Shaping a nanobody against an Imm33 domain protein

Our target is an Imm33 domain-containing immunity protein from Neisseriaceae, and the sequence we use may be a single domain of it.

Here is the target: MNAFAQALSSALDRCIATNTVAKQNRPVGFLYREAPVFENDSGWRFFSGDETDEYTDDPDNFSIVSLADIAKTNPETAALLSQPEGSAWELAEDGTFQTVADWQPQD

And here is the starting design, a nanobody of 116 residues: QLQLVESGGGLVQAGGSLRLSCTASGSSKAMGWFRQGPGKEREFVAVIFGSRATTYYVDSVKGRFTISRDNAKNTLYLQMNSLKSEDTAVYYCAAIKIGRRARRYWGKGTRVTVSS

Computed backbone of the complex, before any changes:
């Protein structure tokens, strides 16, 4: 990866999180990566994991936040952040993140 | 099933303006415009989020394009001013759902051709 590509990669430093994570500081319990939808979007989406479908259907319940800030407050997610688009993970009872086998974003 | 229908594309001279519209069959507070130029991948242009209508733009259109919406009509707009030949593309309206049932809804596109 050349220096120009690395500079562009570091500019992908934002993500979307539900307000349970972003504002209420609840731990991340579900995350996935999809294609970016705004400038500097890493594609990562973070959830506490207990949100209802009604809650996640409302964009007002989400915030655009720093990917680094999420990783700092949820260090167990940091190792997953290099995973590609289409990756989805949920927190198991043993405290480890495991892949979500049936999850696929619809296009 | 959310359906999106774009309109307003056409042929315009460089420096000109066009206004694109996208009528949605239902309410969505997370919508945007993407475009695909000749021989290129589809790229993000602009998005509008939430009731506060927070907007984001790709750098190449900042100051020239304005995204807006009319919630009463379920209609998304893209005002395109100071058009350049590089803006020639098929423009797609999109609605975005985030969550375990993540989905993107796409219109069929409207063509914009900017001639010099």

The site spans strands, loops and a helical stretch of the target, along with its C-terminal tail. It mixes acidic residues, such as Glu34 and Asp60, with nonpolar ones, such as Phe38 and Pro59. Numbering runs sequentially along each chain and follows no antibody scheme.

Every binding verdict here is computed from the interface of a predicted structure, and nothing is measured. A script chooses the substitutions, and each trial is built on, and compared with, the best design so far, which we call the working design.

Trial 1. We begin in the binder's third recognition loop, CDR3, with Ala102 to Pro. The alanine rests against target Tyr32 and shares a backbone hydrogen bond with target Gln106. Per the model, the substitution probably enhances recognition of the target greatly. Proline keeps those contacts and also meets target Glu34, Trp103 and Pro105, although binder Arg101 loses a salt bridge to target Asp53. The ring likely fills a hollow while holding the loop in a suitable shape. We carry Pro102 forward.

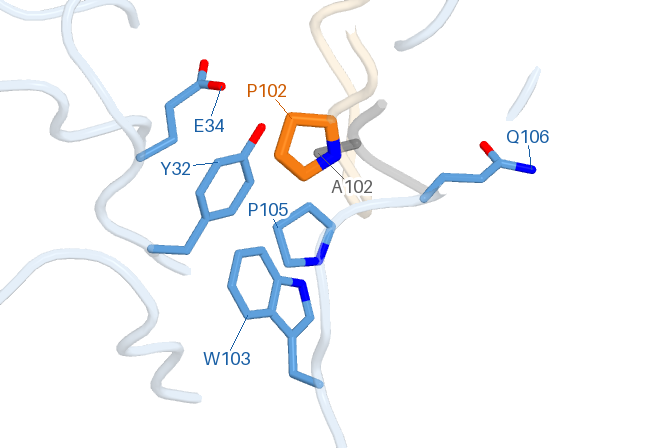
Binder Ala102 to Pro, with the old side chain in gray, the new one in orange, and target Tyr32, Glu34, Trp103, Pro105 and Gln106 in blue. Each close-up shows one of several predicted models, with close polar atoms joined by dashes; the description keeps to bonds found in a majority of the models.

Trial 2. Now we change binder Ser51 to Phe, in CDR2, together with Arg101 to Tyr. The serine hydrogen-bonds to target Asp60 through both backbone and side chain, and the arginine bonds to the backbone of target Gln104. This variant is predicted to be a worse binder than the working design. Both side-chain bonds disappear, leaving Phe51 against target Asp60 and Tyr101 against target Trp103 and Gln106. Aromatic contact may not repay the lost polar bonds, but this trial cannot separate the two substitutions. We keep neither.

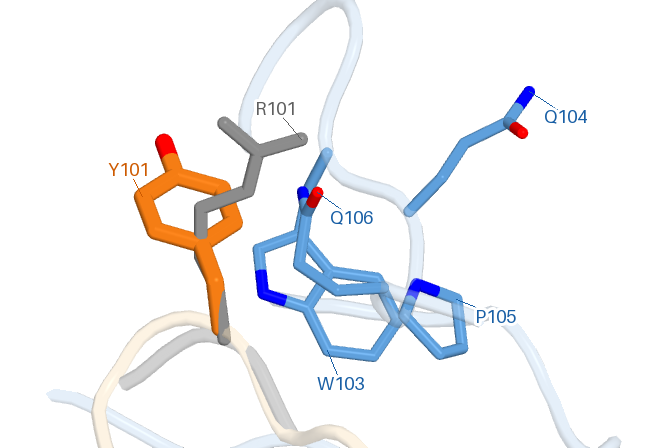
Binder Arg101 to Tyr, beside target Trp103, Gln104, Pro105 and Gln106.

Trial 3. Next comes binder Arg101 to Asn alone, again replacing the side chain that reaches the backbone of target Gln104. The computed binding verdict is about steady. Asparagine gives up that bond and only grazes target Trp103, while binder Lys97 gains a salt bridge to target Asp57. Either the arginine's bond matters little or the new bridge offsets its loss. The working design keeps Arg101.

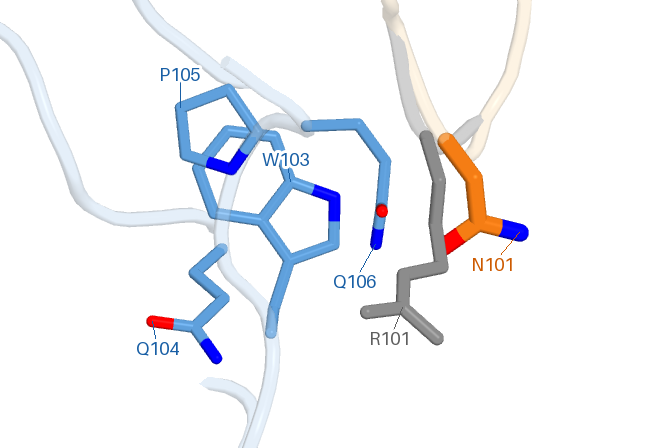
Binder Arg101 to Asn, with the target's tail from Trp103 to Gln106.

Trial 4. We try binder Pro102 to Ser, replacing the ring that sits among target Tyr32, Glu34, Trp103 and Pro105. With serine, the binder is expected to hold the target far less firmly. It still touches Tyr32, keeps the backbone bond to target Gln106 and even hydrogen-bonds to Glu34, but it loses Trp103 and Pro105. A new polar bond apparently cannot replace the ring's fit and stiffness. Proline stays.

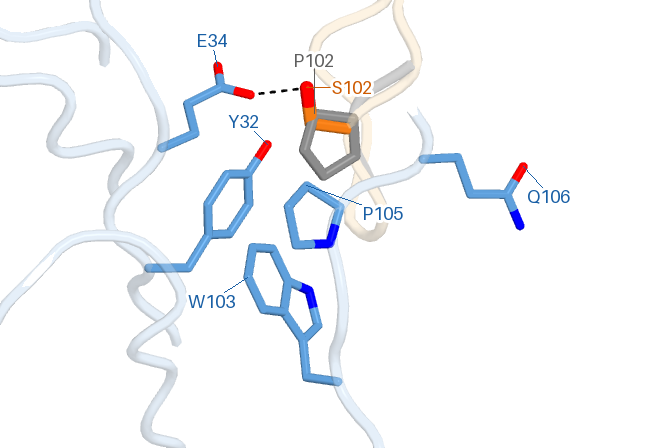
Binder Pro102 to Ser, among target Tyr32, Glu34, Trp103, Pro105 and Gln106.

Trial 5. Here we change binder Ser51 to Ala, where the serine's hydroxyl and backbone both bond to target Asp60. In the prediction, this variant associates less readily than the working design. The backbone bond survives, but the hydroxyl's bond is gone, and binder Phe49 loses contact with target Pro59. Since small alanine and bulky phenylalanine both forfeit the hydroxyl, that group is probably what counts. We retain Ser51.

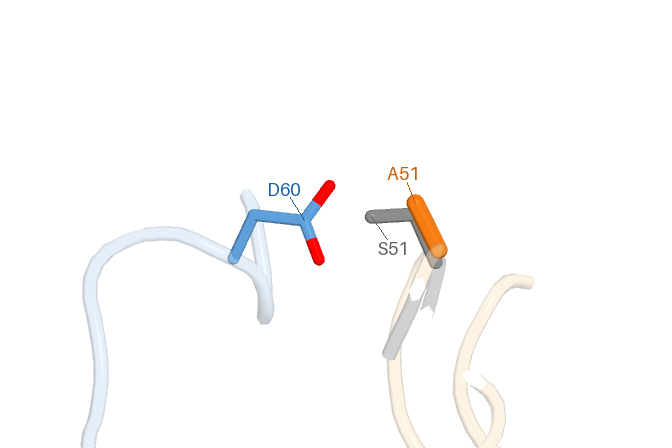
Binder Ser51 to Ala, next to target Asp60.

Trial 6. Consider binder Arg101 to Ser, at the position that bonds to the backbone of target Gln104. Modelled binding strength seems roughly level with that of the working design. Serine makes no lasting contact with the target. Taken with the asparagine result, this suggests that the side chain here contributes little. The working design is unchanged.

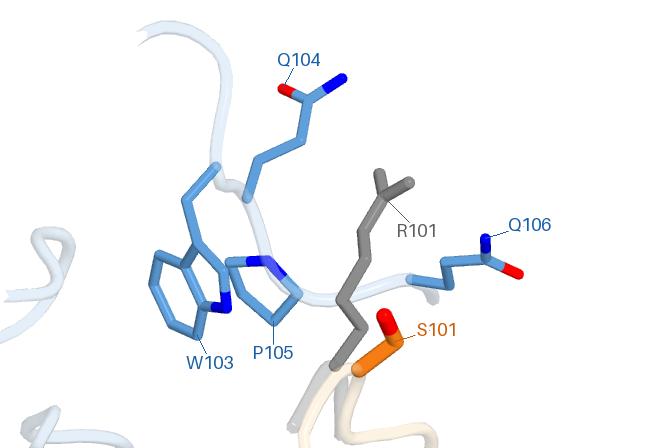
Binder Arg101 to Ser, alongside target Trp103, Gln104, Pro105 and Gln106.

Trial 7. One residue earlier, we change binder Arg100 to Ile. The arginine lies against target Phe30 and Phe47, and its backbone bonds to target Trp103. Per the model, this probably impairs recognition of the target severely. Isoleucine keeps all of those contacts, so they do not explain the result. Charge may matter, since Arg100 pairs with target Glu90 in the starting design, though that bridge is not seen in the working design. Arginine stays.

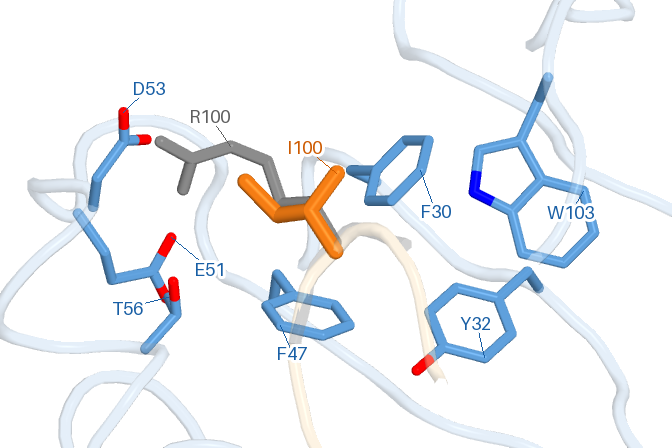
Binder Arg100 to Ile, with target residues including Phe30, Tyr32, Phe47 and Trp103.

Trial 8. We move to CDR1 for binder Ala30 to Glu. The alanine just brushes target Pro59. The variant is predicted to be a far worse binder than the working design. Glutamate makes fuller contact with Pro59, while binder Phe49 shifts from that proline to target Ile16. A likely cost is the negative charge, brought against a nonpolar ring flanked by target Asp58 and Asp60. We set it aside.

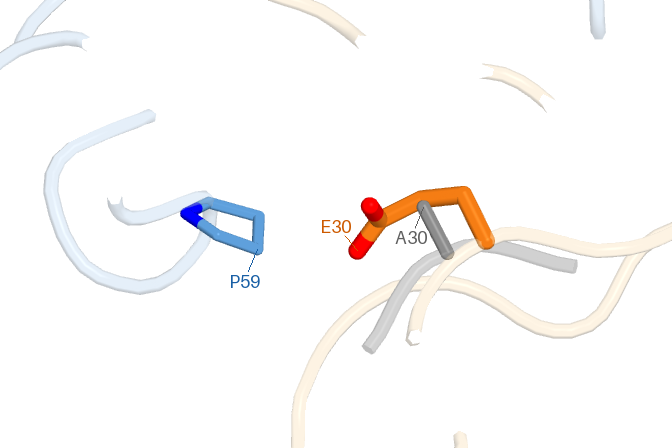
Binder Ala30 to Glu, beside target Pro59.

Trial 9. Now take binder Pro102 to Met, where the proline touches target Tyr32, Glu34, Trp103 and Pro105. The computed verdict is that binding worsens greatly. The prediction cannot place the binder reliably, so we have no new contacts to read. Methionine is nonpolar but long and flexible, which suggests that nonpolar character alone is insufficient here. We keep proline.

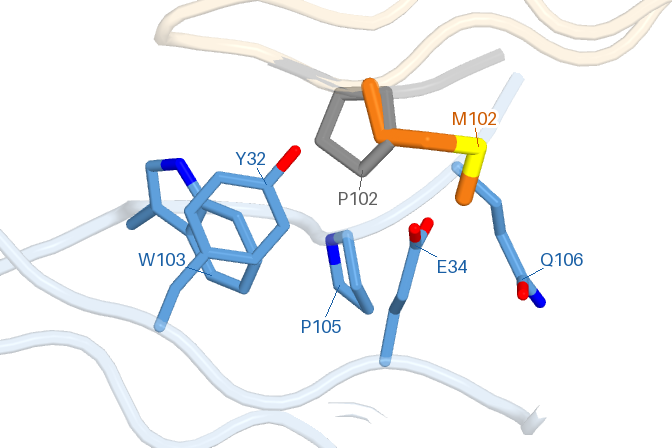
Binder Pro102 to Met, with target Tyr32, Glu34, Trp103, Pro105 and Gln106.

Trial 10. Also in CDR3, we change binder Ile98 to Tyr. The isoleucine nestles against target Ile16 and Phe62. With tyrosine, the binder is expected to hold the target much less firmly. No trustworthy arrangement of the complex emerges, so we can only infer that a larger ring with a polar tip fits this greasy patch poorly. Ile98 remains.

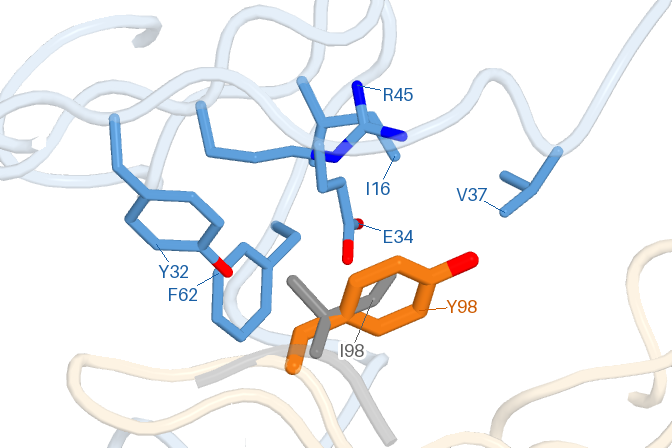
Binder Ile98 to Tyr, with target residues including Ile16, Val37, Arg45 and Phe62.

Trial 11. This trial pairs binder Lys29 to Arg with Phe49 to Lys. Lys29, in CDR1, forms salt bridges with target Asp58 and Asp60, and both it and Phe49, in CDR2, lean on target Pro59. The variant is predicted to associate far less readily than the working design. Its position on the target is uncertain. Disturbing both contacts around Pro59 may be responsible, but we cannot divide the blame from this trial. Neither substitution goes forward.

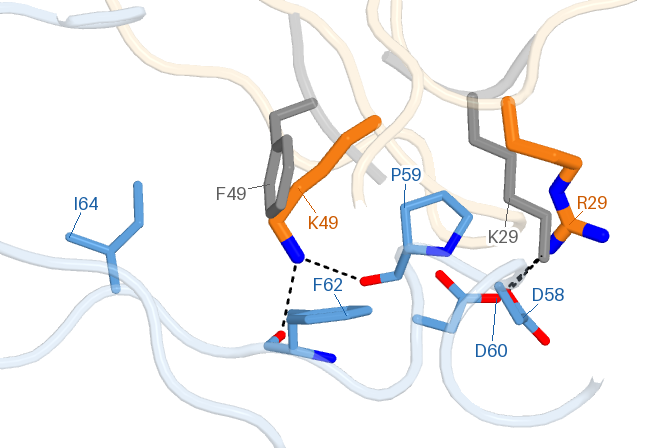
Binder Lys29 to Arg and Phe49 to Lys, near target Asp58, Pro59, Asp60, Phe62 and Ile64.

Trial 12. We now see binder Lys29 to Arg by itself, replacing the lysine that spans target Asp58 and Asp60. Modelled binding strength seems lower than for the working design. Arginine keeps target Asp58 and Pro59 but loses the bridge to Asp60, so geometry probably matters as well as charge. The milder drop suggests that Phe49 to Lys adds damage of its own in the previous pair. We retain Lys29.

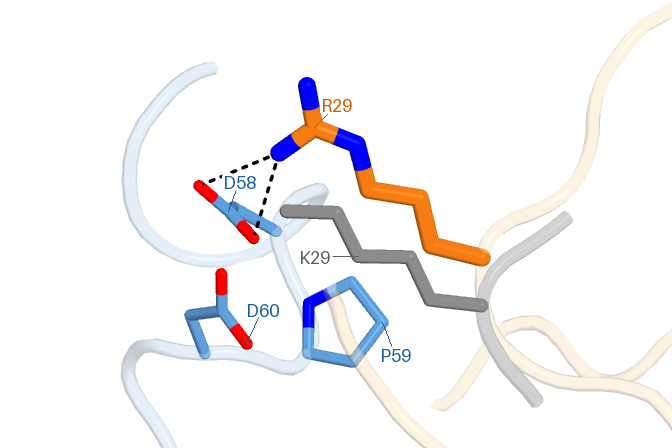
Binder Lys29 to Arg, beside target Asp58, Pro59 and Asp60.

Trial 13. Next is binder Pro102 to Gly, at the ring lodged between target Tyr32, Glu34 and the tail. Per the model, this probably impairs recognition of the target greatly. There is no dependable complex to inspect, but glycine offers neither a side chain nor backbone restraint, which fits our reading that proline supplies both. Proline stays.

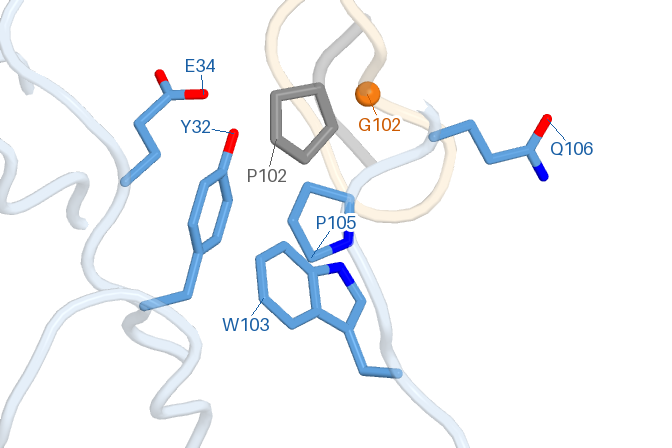
Binder Pro102 to Gly, among target Tyr32, Glu34, Trp103, Pro105 and Gln106.

Trial 14. We combine binder Pro102 to Leu with Arg104 to His. The proline contacts target Tyr32, Glu34 and the tail, while the arginine touches target Ala35 and bonds to the backbone there and at Pro36. This variant is computed to be a far worse binder than the working design. Its placement is too doubtful to yield contacts. Losing proline could suffice, given the other substitutions there, so the histidine's effect is unknown. We take neither.

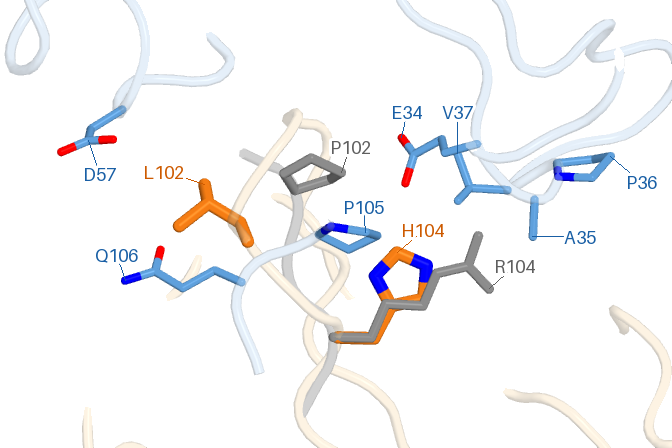
Binder Pro102 to Leu and Arg104 to His, laid onto the working design's pose, with target residues including Glu34, Ala35, Pro36 and Gln106.

Trial 15. Here we combine binder Tyr56 to Asp, just past CDR2, with Arg103 to His, in CDR3. The tyrosine lies against target Phe38 and Ile64, and the arginine touches target Gln106 and Asp107, bonding to the latter's backbone. The predicted verdict is improved binding. Asp56 loses Ile64 but keeps Phe38, forms a salt bridge with target Arg14 and bonds to the backbone of target Glu39. His103 stays along the tail, now bonding to the backbone of Gln106. The new charge pair is a plausible reason, although neither substitution is tested alone. Both enter the working design.

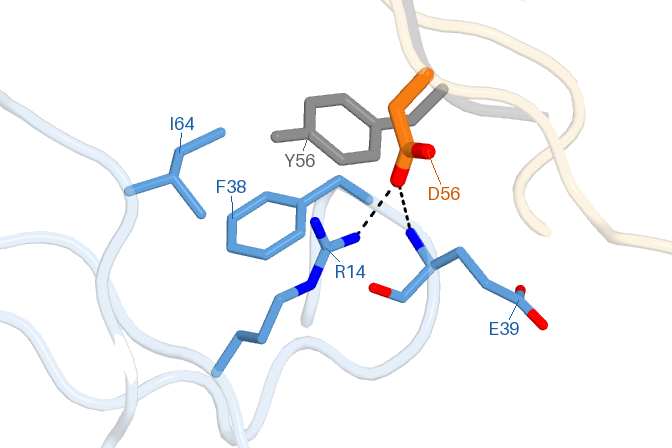
Binder Tyr56 to Asp, with target Arg14, Phe38, Glu39 and Ile64.

Trial 16. Back in CDR1, we change binder Ala30 to Phe. The alanine now rests against target Pro59. With phenylalanine, the binder is expected to hold the target more firmly. The ring keeps Pro59 and reaches target Ile16 and Val37, and binder Phe34 also meets Val37, though binder Arg101 and His103 lose some contacts with the tail. Set beside the glutamate result, this suggests room for a larger side chain, provided it is nonpolar. We carry Phe30 forward.

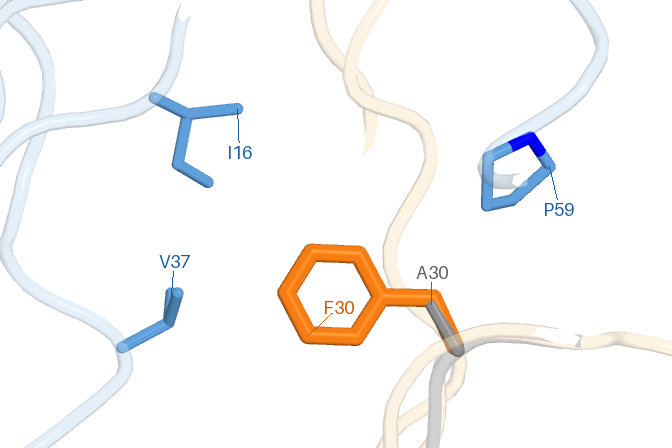
Binder Ala30 to Phe, with target Ile16, Val37 and Pro59.

The best design overall combines Ala30 to Phe, Tyr56 to Asp, Ala102 to Pro and Arg103 to His. It is predicted to bind far better than the starting design, and its interface is modelled with confidence.

Here is its sequence: QLQLVESGGGLVQAGGSLRLSCTASGSSKFMGWFRQGPGKEREFVAVIFGSRATTDYVDSVKGRFTISRDNAKNTLYLQMNSLKSEDTAVYYCAAIKIGRRPHRYWGKGTRVTVSS

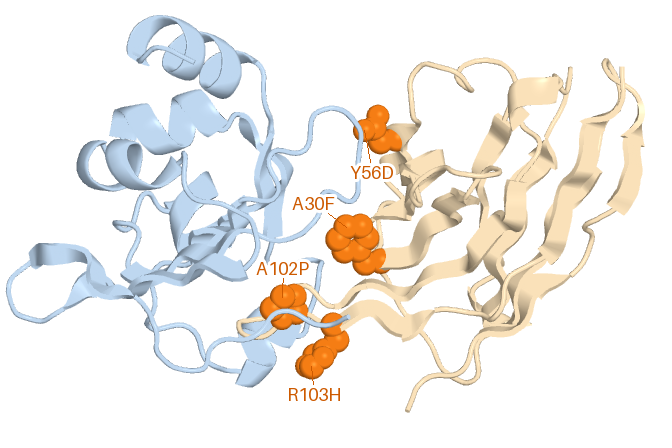
The whole final complex, with the target in pale blue, the binder in pale orange and the side chains that differ from the start as orange spheres.

So what does this target want from a binder? In CDR3, the predictions favor proline at binder position 102, between target Tyr32 and the tail, with isoleucine at 98 against target Ile16 and Phe62, and arginine at 100 over target Phe30 and Phe47. Binder position 101 is more forgiving, accepting asparagine or serine.

Around target Pro59, they favor nonpolar rings at binder positions 30 and 49, with lysine at 29 and serine at 51 serving the neighbouring target aspartates. They also favor binder Asp56 and His103, taken as a pair.

They disfavor replacing the binder's proline, putting tyrosine at 98 or isoleucine at 100, bringing a negative charge to 30, removing the hydroxyl at 51 and, probably, putting lysine at 49. Even arginine for lysine at 29 carries a predicted cost, so a side chain here appears to need a suitable shape as well as a suitable charge.